# Reading a nanobody interface on a glutaredoxin domain

An isoleucine on one helix of the target, a glutaredoxin domain-containing protein, sits where the framework and the loops of a 123-residue starting nanobody come together.

Target sequence: MNPAKPEVAEVFMNQELKLLTTFHCSKCKQVKKELMDAGISYVECPADEKSGIELVVKYRVMTAPALFIPESEESYRYITDFSEILKYIHENA

Starting nanobody: QVQLVESGGGLAQAGGSLRLSCAASGRISSNYVMAWFRQPPGKEREFVAAGNSITARTYYADSVKGRFTISRDNAKNTVYLQMNSLKPEDTAVYYCAAIMFEDEDDFTIRIYWGQGTQVTVSS

Co-folded model of the target and the binder:
Amino acid sequence: MNPAKPEVAEVFMNQELKLLTTFHCSKCKQVKKELMDAGISYVECPADEKSGIELVVKYRVMTAPALFIPESEESYRYITDFSEILKYIHENA
Amino acid sequence: QVQLVESGGGLAQAGGSLRLSCAASGRISSNYVMAWFRQPPGKEREFVAAGNSITARTYYADSVKGRFTISRDNAKNTVYLQMNSLKPEDTAVYYCAAIMFEDEDDFTIRIYWGQGTQVTVSS
């Protein structure tokens, strides 16, 4: 849901890490634990819900977990390699 | 491996209604999402609506909430998009998508697209 201003939600969406997840995903559970242990804020985007569906289609990412890292107000770069996701988390903890 | 066939597009006047259908055939997983996207002229493809096969939850773009309704007929493997109170800005090619999750490897997401059906709304 949008916070106090109508346009603020889209700005905040591009300021936070997003994690694409699926329902039966042990690696997703591990990435979530690593993010939490590192104190890194993120938004979970399950691929069977609106937020994940939009990421999958926009970026053509066909695997989970995938970590989306803000590049601008409207774009993300992403990491799909599990070892590289963990490396990113550890380097930014 | 999965075929999606859209139908029901065409010309409507502002304030009118159309009902799109998407018939799915082939190898369908137990956990999947059926979704509608649209591509307005000169714009990128955008999300319209989706329904989850297991949870029965539905999702809508803000621009269509209250006007469009997604529904399904499981016996026919068909999903519908009822579009009421149409506006000229609803003009687009509408695409059905099936998003399937492969439980065996936990990591694979597959997307199948229909060919699209044109919806044109005149003022």

All structures and binding outcomes here are computed, not measured. Numbering is sequential along each chain and follows no antibody scheme. Each design is made from the current lead, the best design so far, and compared with it.

That isoleucine is target I53, contacted by binder V33 in the CDR1 loop, F37 and F47 in the framework, and I99 in CDR3. Nearby, CDR2 meets target D48, E49 and K50, while CDR3 pairs its backbone with target M62 and A64.

## The surface around target I53

V33N+I99F+F101N+D106R is expected to weaken the complex greatly. In the starting design, binder V33 and I99 rest on target I53, binder F101 covers target T22, A47 and D48, and binder D106 grazes target A64. The variant has no reliable modelled pose. Losing nonpolar surface or crowding I53 could matter, but no single substitution can be blamed.

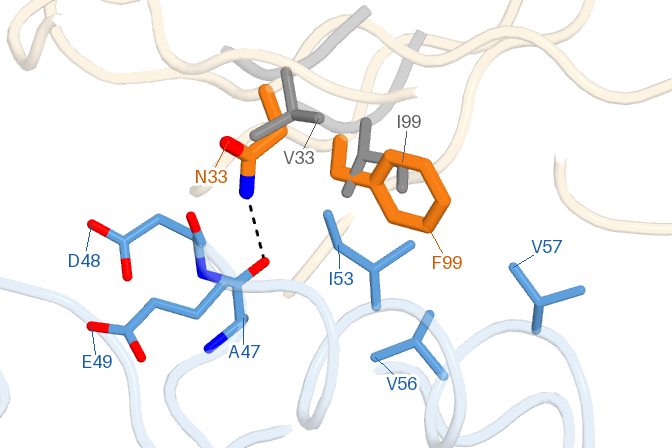
V33N and I99F near target D48, I53 and V56, with old side chains gray, new ones orange and target residues blue. Dashes in these pictures mark polar contacts in a single prediction; the text goes by what most predictions agree on, which may be fewer bonds.

Predicted binding for Y59Q+I99T+F101I+I109L seems far weaker than for the current lead. Besides altering positions 99 and 101, it replaces binder Y59, which lies against target E49 and K50, and binder I109, which nestles among target T22, V56, M62 and T63. Again the binder cannot be placed with confidence, so the new contacts are unknown. The starting design remains the lead.

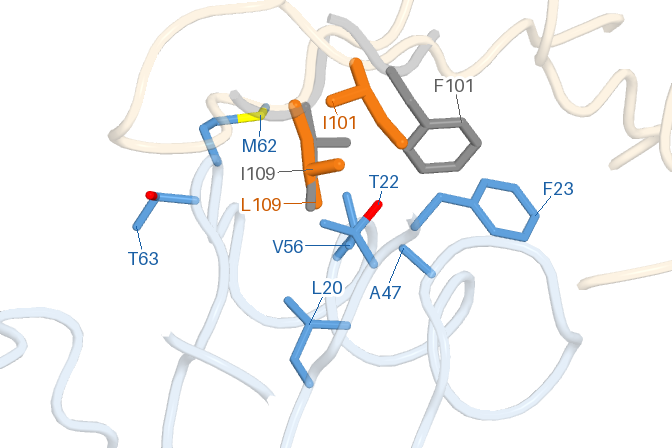
I109L and F101I beside target T22, A47, V56 and M62.

## The loops facing target F23, D48 and A64

The model estimates that I54R boosts binding. The CDR2 isoleucine has no stable target contact, whereas arginine leans on target F23 and forms a salt bridge with target D48. Its long chain and positive tip plausibly suit an aromatic ring beside an acid. Although binder I109 loses its packing against target T63, this design becomes the current lead.

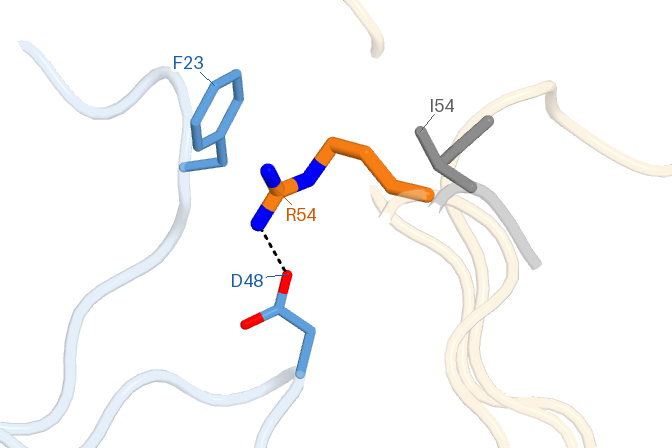
I54R with target F23 and D48.

For this binder, V33L+R54Y+R57E+F101Y is predicted to hinder binding severely. No dependable pose emerges. Tyrosine cannot keep binder R54's salt bridge, and R57E puts an acid where arginine brushes target E49. Binder V33 and F101, both touching target D48, also grow larger. Charge or crowding could be responsible, and none of these substitutions is kept.

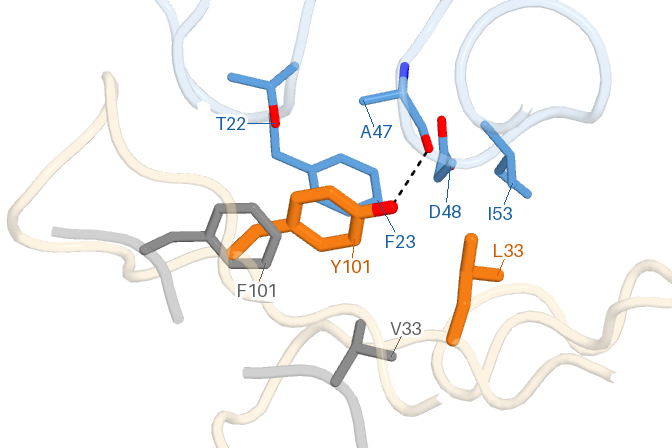
F101Y and V33L near target T22, A47, D48 and I53.

Per the model, F107T probably raises affinity for the target. Both residues make a backbone hydrogen bond with target A64, but threonine also contacts target C25 and bonds through its backbone to target T63. Neighbouring binder D106 gains a hydrogen bond to the backbone of target F23. The smaller side chain may let CDR3 settle closer, and F107T joins the lead.

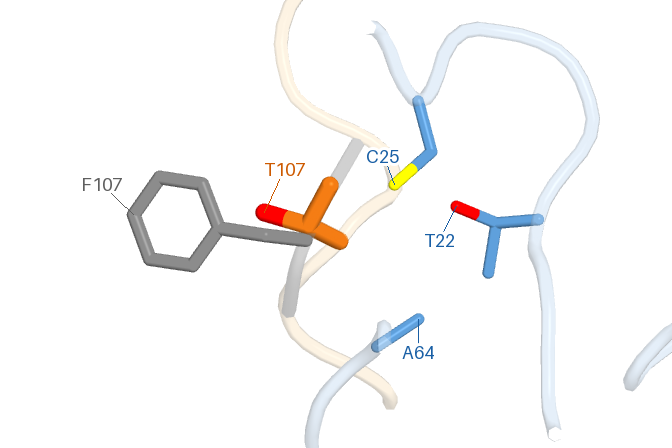
F107T with target T22, C25 and A64.

R54L is expected to weaken the complex. Leucine loses both the contact with target F23 and the salt bridge to target D48, and new packing of binder I111 on target V57 does not compensate. Neither leucine nor isoleucine engages the target here, suggesting that reach and charge matter. The lead keeps R54.

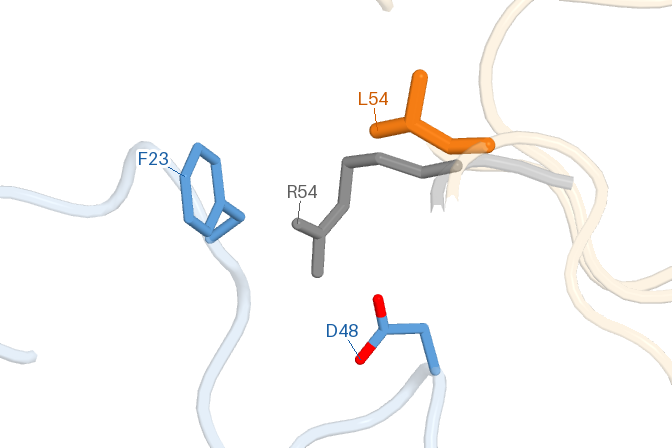
R54L with target F23 and D48.

## CDR3 along target S26, K27 and M62

Modelled binding for E104G+D105E+D106S+I111V seems stronger than for the current lead. Binder D105 has no stable contact, but E105 makes backbone hydrogen bonds with target S26 and K27, as well as packing and a salt bridge with K27. Binder S106 gives up the aspartate's hydrogen bonds to target T22, F23 and H24, while binder T107 gains one to T22 and binder D103 meets H24.

Binder G104 only skims the target, and V111 loses the isoleucine's packing on target M62. The loop appears to rearrange, perhaps helped by glycine's flexibility, though the credit belongs to the set. All four substitutions are carried forward.

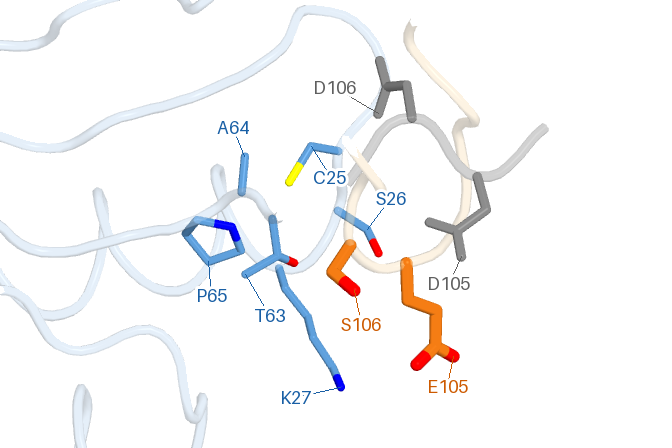
D106S and D105E near target S26, K27 and A64, with the old binder laid onto the new pose.

The model estimates that A50M+S106Y+T107L+I109T sharply diminishes binding. Binder M50 gains packing on target E49, K50 and I53, and binder Y106 on target K27. However, binder L107 loses the hydrogen bond to target T22, binder T109 keeps its backbone pairing but loses packing on target V56, M62 and T63, and binder F47 leaves target I53 and E54. These losses seem to outweigh the gains, so the lead stands.

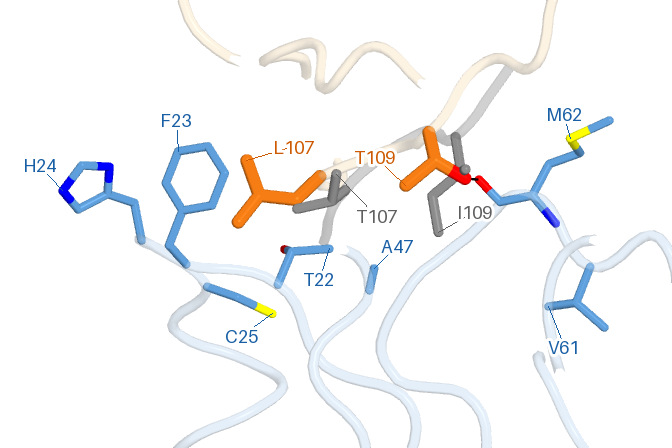
T107L and I109T beside target T22, H24 and M62.

For this binder, E105P is predicted to be roughly neutral. Proline retains the backbone bonds with target S26 and K27 and the packing on K27, but drops the salt bridge. Backbone placement may therefore matter more here than charge. The lead retains E105.

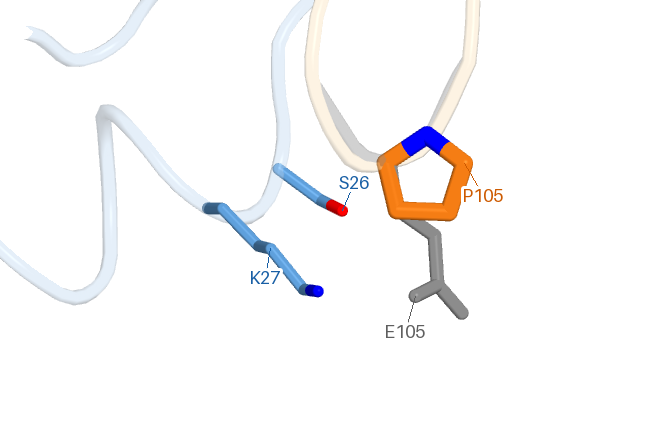
E105P with target S26 and K27.

Per the model, T108I probably does little to affinity. Threonine and isoleucine alike only graze target M62, so the added nonpolar surface apparently finds little to cover. It is not adopted.

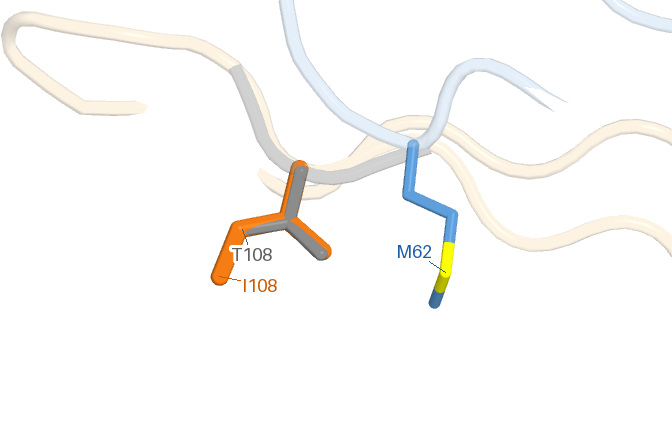
T108I with target M62.

## Packing over target T22, A47 and D48

I99L+F101V+G104S+T107V is expected to weaken the complex greatly. Binder L99 adds contact with target V56, but binder V101 no longer reaches target A47 or D48, and binder V107 lacks the hydroxyl that bonds to target T22. Binder S104 makes no stable contact, and E105 loses its backbone bonds and salt bridge at target S26 and K27. The disruption spreads along CDR3 without an isolated cause, and the design is set aside.

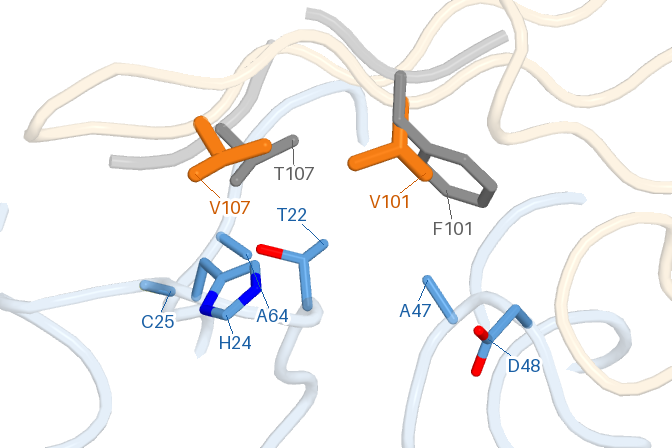
T107V and F101V near target T22, C25, A47 and D48.

Computed binding for N52S+A56G+M100A+D103P seems about level with the current lead. Binder S52 still touches and hydrogen-bonds to target D48, though the asparagine's bond to that residue's backbone goes. Binder P103 loses contact with target H24, and positions 56 and 100 have no stable contacts before or after. The set is tolerated but not kept.

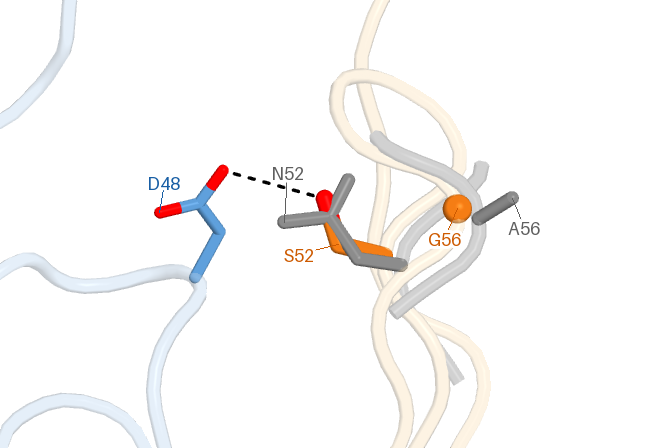
N52S and A56G with target D48.

The model estimates that N52I+Y59K+I99V+F101L diminishes binding. Binder I52 loses the hydrogen bonds to target D48, binder V99 falls short of target I53, and binder L101 only brushes target T22 and A47. Binder K59 trades the tyrosine's packing for a salt bridge with target E49, apparently too little compensation. The lead is unchanged.

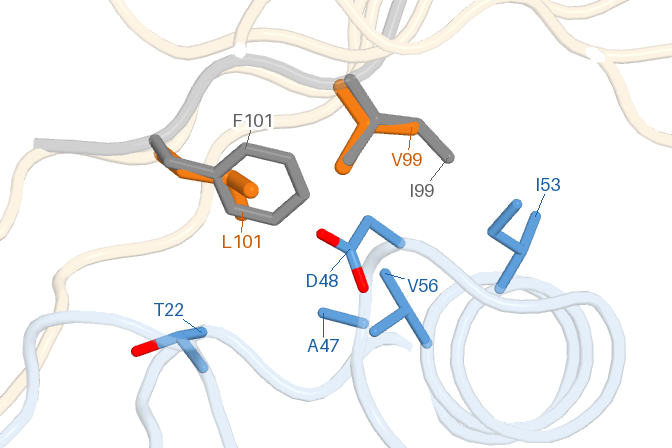
F101L and I99V near target T22, A47 and I53.

For this binder, F101S is predicted to hinder binding. Serine still touches target T22 but abandons target A47 and D48. Elsewhere, binder E105 loses its salt bridge, while binder I109 gains packing on target L20 and T22. This lone substitution isolates position 101 and suggests that the broad ring is valuable, so F101 stays.

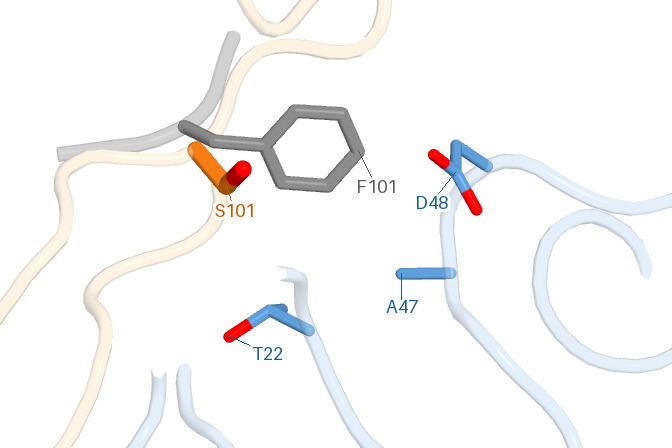
F101S with target T22, A47 and D48.

## CDR1 and the base of CDR3

Per the model, S29P probably leaves affinity about the same. Neither residue at this CDR1 position holds a contact with the target, which fits the result. The lead keeps serine.

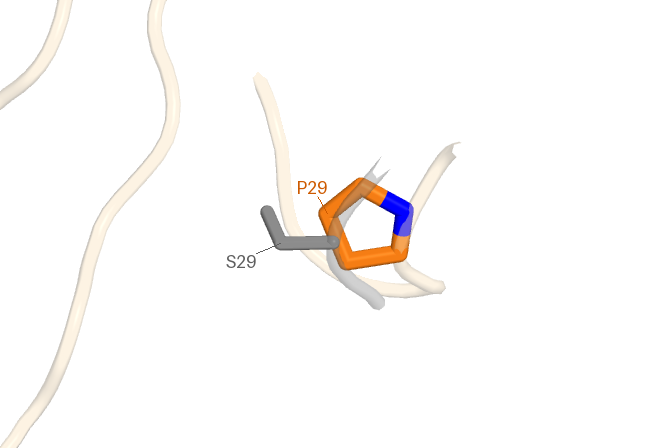
S29P, with no target residue close enough to be drawn.

V111S is expected to leave the complex essentially unchanged. Both side chains merely skim target V56. Binder I99 also loses its packing on target I53, suggesting that this particular contact is dispensable here. The lead keeps valine.

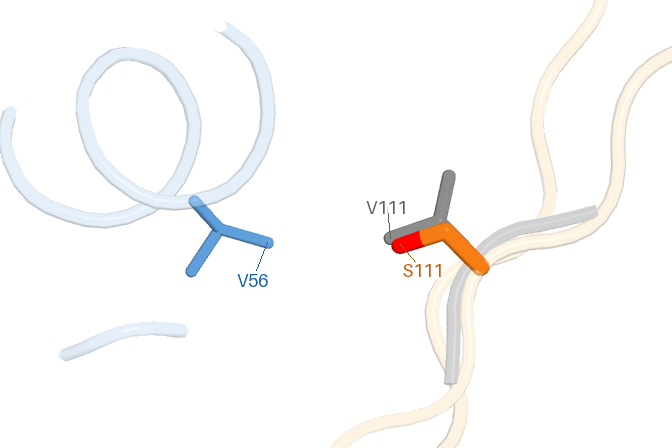
V111S with target V56.

## The whole interface

The best design overall is I54R+E104G+D105E+D106S+F107T+I111V. It has a confidently modelled interface and is predicted to bind far better than the start.

Final sequence: QVQLVESGGGLAQAGGSLRLSCAASGRISSNYVMAWFRQPPGKEREFVAAGNSRTARTYYADSVKGRFTISRDNAKNTVYLQMNSLKPEDTAVYYCAAIMFEDGESTTIRVYWGQGTQVTVSS

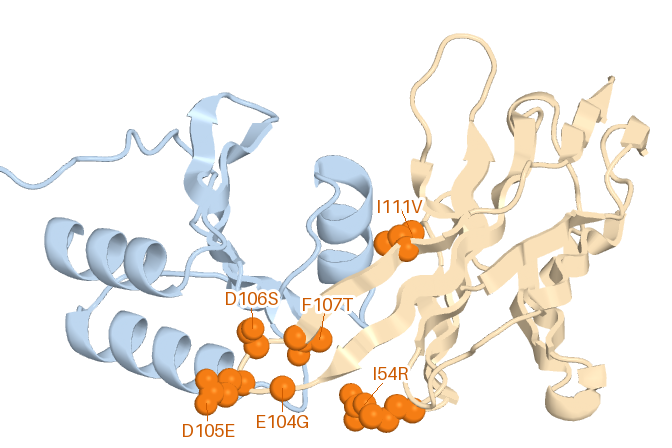
The final complex, with the target pale blue, the binder pale orange and side chains that differ from the start as orange spheres.

The predictions favor a nonpolar cover over target I53 and V57, supplied by binder V33, F37, F47 and W113, although none is tested alone. Around target D48, they favor arginine at binder position 54, phenylalanine at 101 and, less certainly, a hydrogen-bonding side chain at 52.

Along CDR3, they favor backbone pairing with target S26, K27, M62 and A64, and a small hydroxyl-bearing threonine at binder position 107. Isoleucine at 109 and small residues at 104 and 106 also appear suitable, on the evidence of combined substitutions. Binder positions 29, 105, 108 and 111 tolerate the single replacements tried.

The predicted changes to avoid are an aliphatic residue at binder position 54, a small one at 101, and simultaneous substitutions at several of the packing positions 33, 99, 101, 107 and 109.